Target, an ABM domain-containing protein from Flavobacteriales: MNRLYIVALFHFKENYLDEALQLLEKLVAGTRKEEGCLQYDLVEDVDNKGIFFLMELWETAELHRQHSASEHLSEFRKNAAPLFESSTEVYRGSKVF

Starting antibody Fv, numbered sequentially along each chain: VH: QVQLVQSGAEVKKPGASVKVSCKASGYTSTIYEMNWMRQAPGQGLEWMGWIDALIDEITYADKFQGRVTFTLDTSISTAYMELSRLRSDDTAVYYCARIDQRNGALAYWGQGTLVTVSS VL: DVVMTQSPLSLPVTLGQPASISCRSSQSLLDSYFRTLLHWYLQKPGQSPQLLIYLASNRASGVPDRFSGSGSGTDFTLKISRVEAEDVGVYYCMQAVEFPHTFGQGTKLEIK

Computed backbone of the complex, before any changes:
């Protein structure tokens, strides 16, 4: 089974960053407890306020699908939806080195 | 730009099998996935399934489960769809299409392969 | 399966006039990354389908700005602000949130 590498780019409205970060903190804490979550780190773009990169590594695609159906992700999705400035970008990769 | 070139039209008898190829060209990037659709004459588009070698998964739409096989040969950038036990209502144009990984949309389509099943 | 319902199925339009196509899904198309996995395709006569709009509202490369997509929840709309002769064809919405991925029935746009 191939590990799943994901980078998600979130762009939040600047006026709602504190609320977004509170929701993201809860999401990260819940997700790190899930089976198969090998990395789940939120990093901020150093030059662009409100832009964050979610760095994900999952043991399998199936375990990532279980994460996608989780209660804490469902809550995050519900509450964070109005806070986005623009569409999330999602990138999948394969390991080269 | 990725360009998808499919194998030529085929005429088959009921009960036979058909194998349609879909070769990517243009870029040197490796093909990791392929979606397959079909379109019966005068009808809409129907998703048949996909193969995703990045995560080692194949999904077939239930309607085709047991009769269709997807394979991917990454060394020659070619995907294959084989449909067995053909019936007259399998007459359709078969399309391969590749997603843009960033958004998941079918951004690159083959030209289509007409498969005619008749006695 | 997620059912995608388009209306109208036939859309005769006068050149230069606006056109609007509705697509309804039987469930939300929002994924775990807040993307609305609803895409629009145009199949011109004798051609393969081509991507028009991705993620409900984003124009694909080379698509004129007279095309726009919108929608919330389960209701989506494709609009053409001023129809041109080259816009003739069959328009499909497609969901990619759940397997099997499914298309709407198609909307045939033609010039009257």
């Amino acid at each position: 089974m191939n590990r799943l590498y994901i980078v998600a780019l979130f762009h939040f409205k600047e006026n709602y960053l504190d609320e977004a970060l509170q929701l993201l903190e809860k999401l990260v804490a819940g997700t790190r407890k899930e089976e198969g979550c090998l990395q789940y780190d939120l990093v901020e773009d150093v030059d662009n306020k409100g832009i964050f990169f979610l760095m994900e590594l999952w043991e399998t695609a199936e375990l990532h699908r279980q994460h996608s159906a989780s209660e804490h992700l469902s809550e995050f999705r519900k509450n964070a939806a109005p806070l986005f400035e623009s569409s999330t970008e999602v990138y999948r990769g394969s390991k080269v080195f | 730009q990725v360009q998808l070139v499919q194998s030529g039209a085929e005429v088959k008898k009921p009960g036979a099998s058909v194998k349609v190829s879909c070769k990517a060209s243009g870029y040197t990037s490796t093909i990791y996935e392929m979606n397959w659709m079909r379109q019966a004459p005068g009808q809409g588009l129907e998703w048949m399934g996909w193969i995703d070698a990045l995560i080692d998964e194949i999904t077939y739409a239930d309607k085709f489960q047991g009769r269709v096989t997807f394979t991917l040969d990454t060394s020659i950038s070619t995907a294959y769809m084989e449909l067995s036990r053909l019936r007259s209502d399998d007459t359709a144009v078969y399309y391969c299409a590749r997603i843009d990984q960033r958004n998941g949309a079918l951004a690159y389509w083959g030209q289509g392969t007409l498969v005619t099943v008749s006695s | 399966d997620v059912v995608m319902t388009q209306s109208p199925l036939s859309l005769p339009v006068t050149l230069g006039q606006p056109a609007s196509i509705s697509c309804r899904s039987s469930q939300s198309l929002l994924d775990s990354y807040f993307r609305t996995l609803l895409h629009w395709y145009l199949q011109k006569p004798g051609q393969s389908p081509q991507l028009l709009i991705y993620l409900a509202s984003n124009r694909a490369s080379g698509v004129p700005d007279r095309f726009s997509g919108s929608g919330s929840g389960t209701d989506f709309t494709l609009k053409i602000s001023r129809v041109e002769a080259e816009d003739v064809g069959v328009y499909y919405c497609m969901q990619a949130v759940e397997f099997p991925h499914t298309f709407g029935q198609g909307t045939k746009l033609e010039i009257k």

All structures and binding effects described here are predicted, and none is measured.

## Mutant 1

Heavy-chain Gln101→Arg with light-chain Tyr33→Asp: predicted binding deteriorates sharply versus the starting design, which remains the incumbent. Gln101 hydrogen-bonds to target Arg92. Tyr33 lies against target Ile6, Ala8 and Val90 and hydrogen-bonds to Glu56 and His64. The mutant cannot be placed reliably on the target. Charge repulsion is plausible at both sites, with arginine near Arg92 and aspartate near Glu56.

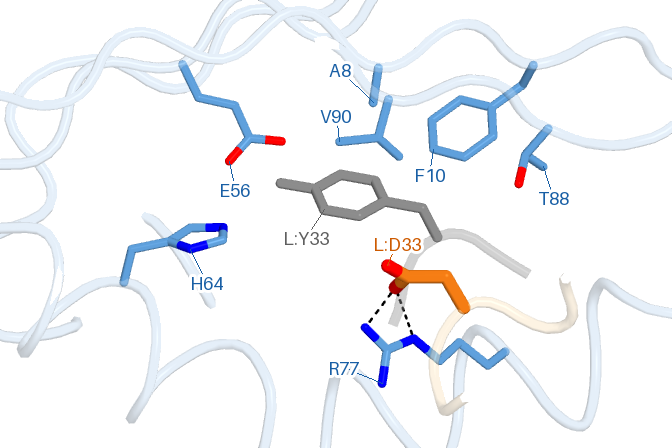
Light-chain Tyr33→Asp near target Glu56, His64 and Val90, with the old side chain gray, the new one orange and target residues blue. In every panel, a dashed line is a polar contact in that particular model; the text goes by what most predictions agree on, which may be fewer bonds.

## Mutant 2

Combining heavy-chain Gln101→Ser and Gly104→Tyr with light-chain Tyr33→His is expected to weaken binding greatly. No dependable pose emerges. Serine and histidine are shorter than the residues they replace and may not reach the same hydrogen-bond partners, while Tyr104 adds bulk where glycine makes no stable target contact. These effects cannot be separated.

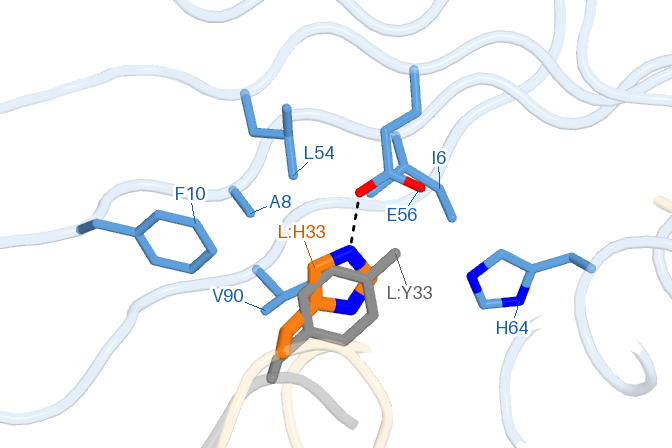
Light-chain Tyr33→His beside target Ile6, Ala8, Glu56 and His64.

## Mutant 3

Heavy-chain Leu54→Val improves predicted binding, and this mutant becomes the incumbent. Valine keeps leucine's backbone hydrogen bond to target Asn2 and its packing against Arg92, but gives up Ser94. Light-chain Tyr33 also loses touch with target Ile6. The smaller side chain may fit more comfortably, although the contacts do not explain the gain.

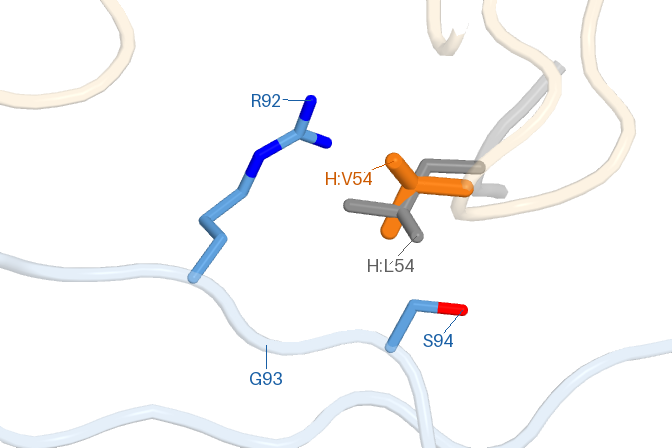
Heavy-chain Leu54→Val next to target Arg92, Gly93 and Ser94.

## Mutant 4

With heavy-chain Thr30→Ser and light-chain Phe34→Asn and Ala96→Ser, modelled binding weakens severely. In the incumbent, Phe34 rests against target Phe76, Arg77, Ala81 and Phe84, a largely nonpolar patch, whereas Thr30 and Ala96 have no persistent target contact. The mutant's pose is uncertain, and the loss cannot be assigned to any one edit.

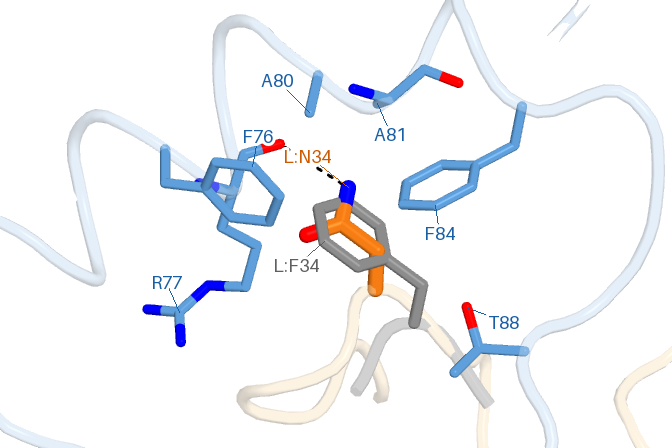
Light-chain Phe34→Asn among target Phe76, Arg77, Ala81 and Phe84.

## Mutant 5

The predicted interaction benefits from heavy-chain Arg102→Lys and Asn103→Leu with light-chain Thr36→Ile, and all three edits are carried forward. Lys102 retains arginine's packing against target Tyr91 and adds Glu89, whose negative charge suits a lysine. Neighbouring heavy-chain Gln101 gains packing against target Tyr91 and Arg92, plus a hydrogen bond to the Arg92 backbone. The other two edited positions make no lasting target contact before or after. A closer fit along this target strand may explain the combined gain.

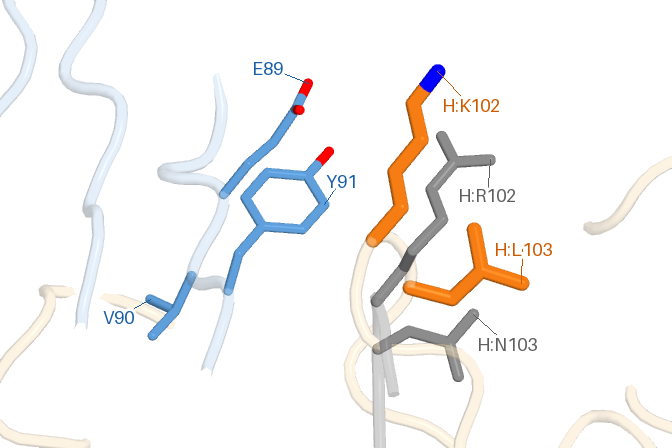
Heavy-chain Arg102→Lys and Asn103→Leu with target Glu89, Val90 and Tyr91.

## Mutant 6

Light-chain Phe34→Asn with Asn58→Tyr: computed binding improves over the incumbent, and both edits are kept. Asn34 gives up the ring's contacts with target Phe10, Phe76 and Ala80, but still meets Arg77 and Phe84 and adds a hydrogen bond to the Arg77 backbone. Light-chain Leu30 loses its contact with that arginine. Where Asn58 only grazes target Ser87, the longer Tyr58 lies against it and hydrogen-bonds to its backbone.

The two new bonds may outweigh the lost packing. Asn34 also occurs in mutant 4, so the outcome evidently depends on what accompanies it.

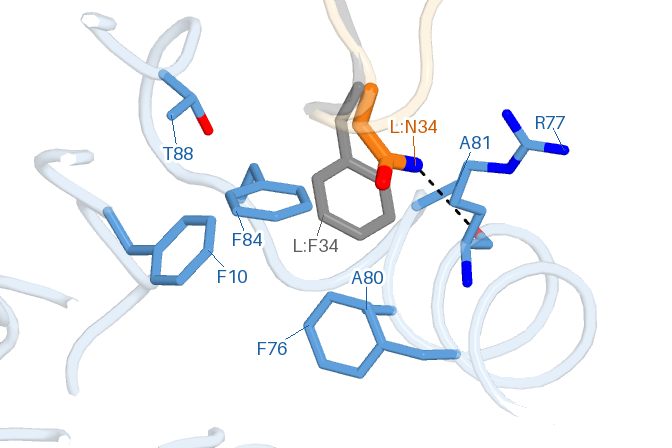
Light-chain Phe34→Asn with target Phe10, Phe76, Arg77 and Phe84.

## Mutant 7

Heavy-chain Gln101→Ile is expected to weaken binding greatly. Glutamine packs against target Tyr91 and Arg92 and bonds to the Arg92 backbone, whereas isoleucine only brushes Val90 and Arg92. Heavy-chain Tyr32, Val54 and Asp56 also lose their respective contacts with target Ser94, Arg92 and Asn2. A branched side chain without an amide apparently unsettles this whole region.

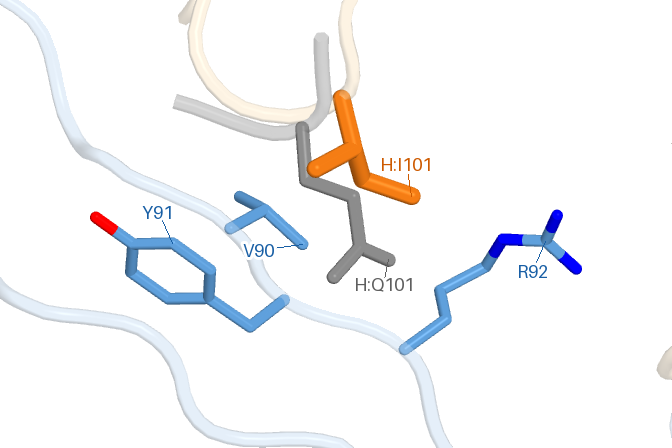
Heavy-chain Gln101→Ile beside target Val90, Tyr91 and Arg92.

## Mutant 8

Heavy-chain Gln101→Met sharply weakens predicted binding. Methionine preserves the packing against target Arg92, but loses Tyr91 and the backbone hydrogen bond. The same three additional contacts disappear as in mutant 7. Because methionine is unbranched and close to glutamine in size, the two results suggest that the polar amide matters here.

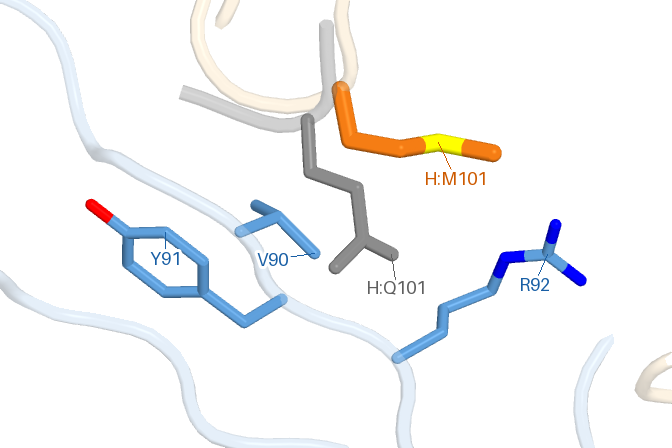
Heavy-chain Gln101→Met beside target Val90, Tyr91 and Arg92.

## Mutant 9

With heavy-chain Asp56→Arg and light-chain Ser32→Asn, modelled binding weakens. Arg56 touches target Asn2 but lacks aspartate's hydrogen bond to it. Heavy-chain Val54 gains a backbone bond to that asparagine while leaving target Arg92. Asn32 keeps serine's hydrogen bond to target Ser68, adds one to Arg77 and reaches Leu73. The added contacts do not yield a net gain, perhaps because Arg56 reverses a charge in a loop facing target Arg65 and Arg92.

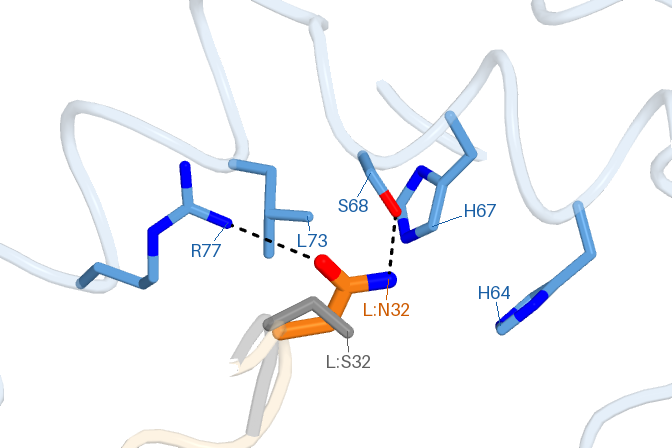
Light-chain Ser32→Asn near target Ser68, Leu73 and Arg77.

## Mutant 10

The predicted interaction suffers heavily under light-chain Asp31→Gly, Tyr33→Phe and Tyr58→Lys. With no trustworthy pose, any explanation rests on the old contacts. Phenylalanine lacks the hydroxyl through which Tyr33 bonds to target Glu56 and His64, and lysine replaces the ring lying against Ser87. Asp31 only skims target Arg77, although glycine could loosen its loop.

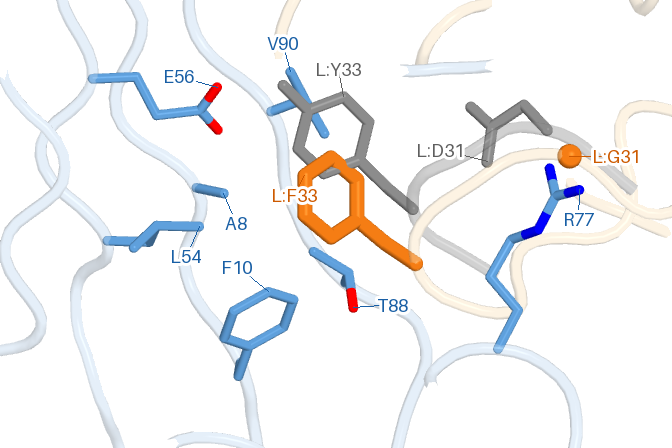
Light-chain Tyr33→Phe and Asp31→Gly, overlaid on the incumbent's pose, with target Glu56, Arg77 and Val90.

## Mutant 11

Heavy-chain Glu57→Ile with light-chain Ser32→Gln and Arg35→Leu: computed binding falls far below the incumbent's. The mutant has no well-defined placement. Isoleucine cannot form the salt bridge that Glu57 makes with target Arg65. Glutamine may be too long for serine's place at target Ser68, and leucine may not reproduce arginine's packing across target Thr88 and Val90.

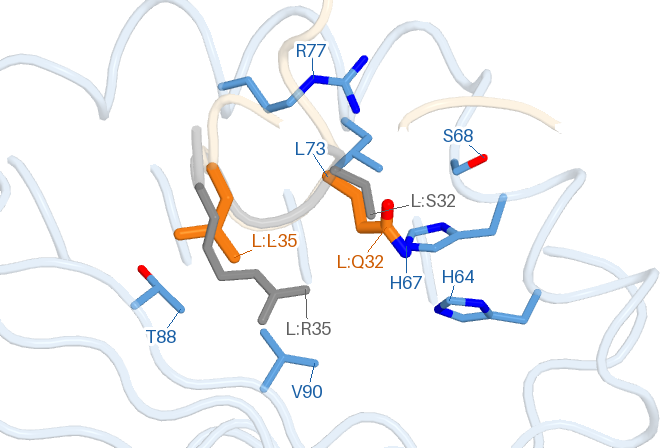
Light-chain Ser32→Gln and Arg35→Leu with target Ser68, Thr88 and Val90.

## Mutant 12

Heavy-chain Tyr32→Arg together with light-chain Asp31→Gly and Ser32→Ile is expected to weaken binding severely. Arg32 scarcely reaches target Ser94, where tyrosine packs. Ile32 contacts target Ser68 and Leu73 but cannot make serine's hydrogen bond, and Gly31, like aspartate, only grazes target Arg77. Heavy-chain Lys102 loses target Glu89 and Tyr91, and heavy-chain Val54 loses Arg92, so the cost may extend beyond the edited sites.

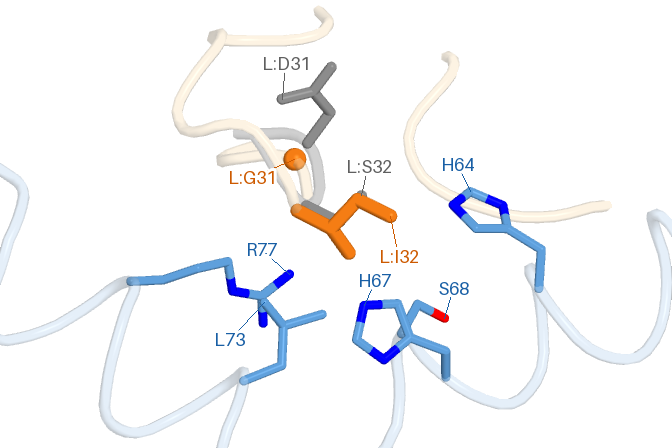
Light-chain Ser32→Ile and Asp31→Gly near target Ser68, Leu73 and Arg77.

## Mutant 13

The combination of heavy-chain Asp52→Ser and Asp56→Pro with light-chain Arg35→Lys greatly weakens predicted binding. It removes the carboxylates that form a salt bridge with target Arg92 and a hydrogen bond with Asn2, and proline may distort the loop. Lysine keeps the charge of Arg35 but lacks its flat guanidinium group. The complex is too uncertain to show what replaces the old contacts.

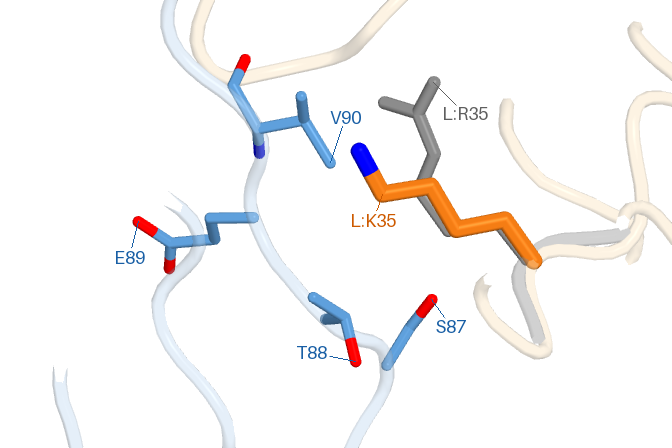
Light-chain Arg35→Lys, overlaid on the incumbent's pose, with target Thr88 and Val90.

## Mutant 14

With heavy-chain Val54→Tyr, Gln101→Tyr and Lys102→Arg, modelled binding weakens sharply. Tyr54 leaves target Arg92 for Asn2, Ser94 and the Arg3 backbone. Tyr101 still bonds to target Arg92 but loses Tyr91, while Arg102 trades target Glu89 for a backbone-to-backbone bond with Val90. The pose shifts, and heavy-chain Asp56 loses its bond to target Asn2. The two bulky rings may form their contacts at the expense of the overall fit.

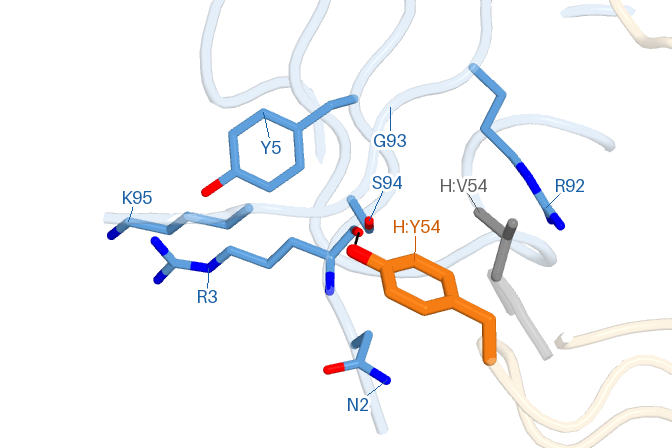
Heavy-chain Val54→Tyr among target Asn2, Arg3, Arg92 and Ser94.

## Mutant 15

The predicted interaction suffers greatly with heavy-chain Ile55→Leu and light-chain Arg35→Ala. No reliable pose is found. Ile55 rests on target Ala61, where leucine's different branching may fit poorly, and alanine removes most of the side chain covering target Thr88 and Val90. Either edit, or both, could be responsible.

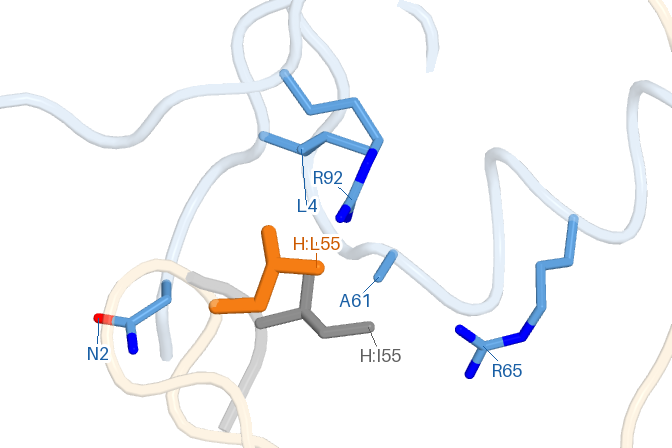
Heavy-chain Ile55→Leu near target Leu4, Ala61 and Arg65.

## Mutant 16

Heavy-chain Val54→Glu with light-chain Tyr58→Gln: computed binding deteriorates steeply versus the incumbent. Glu54 makes a backbone bond to target Asn2 but loses valine's packing against Arg92, and Gln58 does not hold target Ser87 as tyrosine does. Among other changes, the salt bridge from heavy-chain Asp52 to target Arg92 disappears. Another carboxylate may disturb this already acidic loop.

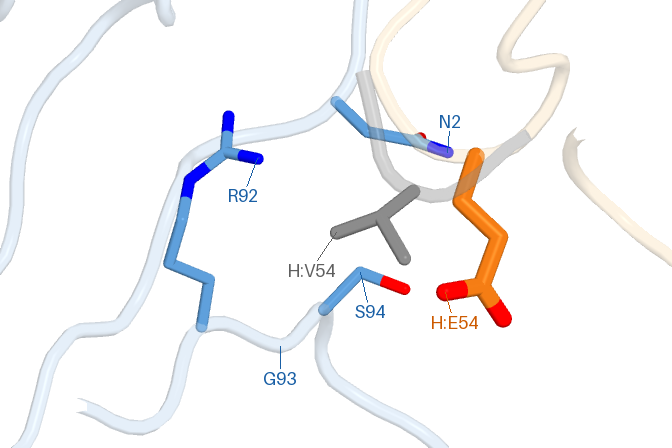
Heavy-chain Val54→Glu beside target Asn2, Arg92 and Ser94.

## Final design

Mutant 6 is the best design overall and is predicted to bind far better than the start. It carries heavy-chain Leu54→Val, Arg102→Lys and Asn103→Leu, and light-chain Phe34→Asn, Thr36→Ile and Asn58→Tyr.

Final sequence: VH: QVQLVQSGAEVKKPGASVKVSCKASGYTSTIYEMNWMRQAPGQGLEWMGWIDAVIDEITYADKFQGRVTFTLDTSISTAYMELSRLRSDDTAVYYCARIDQKLGALAYWGQGTLVTVSS VL: DVVMTQSPLSLPVTLGQPASISCRSSQSLLDSYNRILLHWYLQKPGQSPQLLIYLASYRASGVPDRFSGSGSGTDFTLKISRVEAEDVGVYYCMQAVEFPHTFGQGTKLEIK

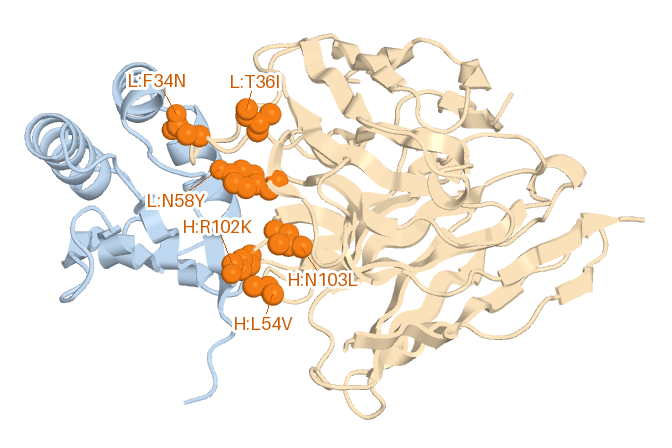
The final complex, with the target pale blue, the binder pale orange and side chains that differ from the start as orange spheres.

## What the predictions favor

On the heavy chain, the predictions favor a close fit around target Tyr91 and Arg92. Single edits support glutamine at 101, whose amide can bond to the target backbone, and compact valine over leucine at 54. Acidic Asp52 and Glu57 pair with target Arg92 and Arg65, and Asp56 bonds to target Asn2. Tyr32, Ile55 and Lys102 supply further packing.

On the light chain, the favored design places Tyr33 against target Ala8 and Val90, with its hydroxyl bonded to Glu56 and His64. Small, polar Ser32 meets target Ser68, and long Arg35 covers target Thr88 and Val90. Asn34 and Tyr58 bond to the target backbone at Arg77 and Ser87. These preferences are less certain, because the light-chain edits all come in combinations.

The predictions argue against isoleucine or methionine at heavy-chain 101. They also disfavor combinations that replace light-chain Ser32, Tyr33, Arg35 or Tyr58, remove the heavy-chain acids, or put a bulky or acidic residue at heavy-chain 54. They favor preserving the existing hydrogen bonds and salt bridges over adding contacts that displace them.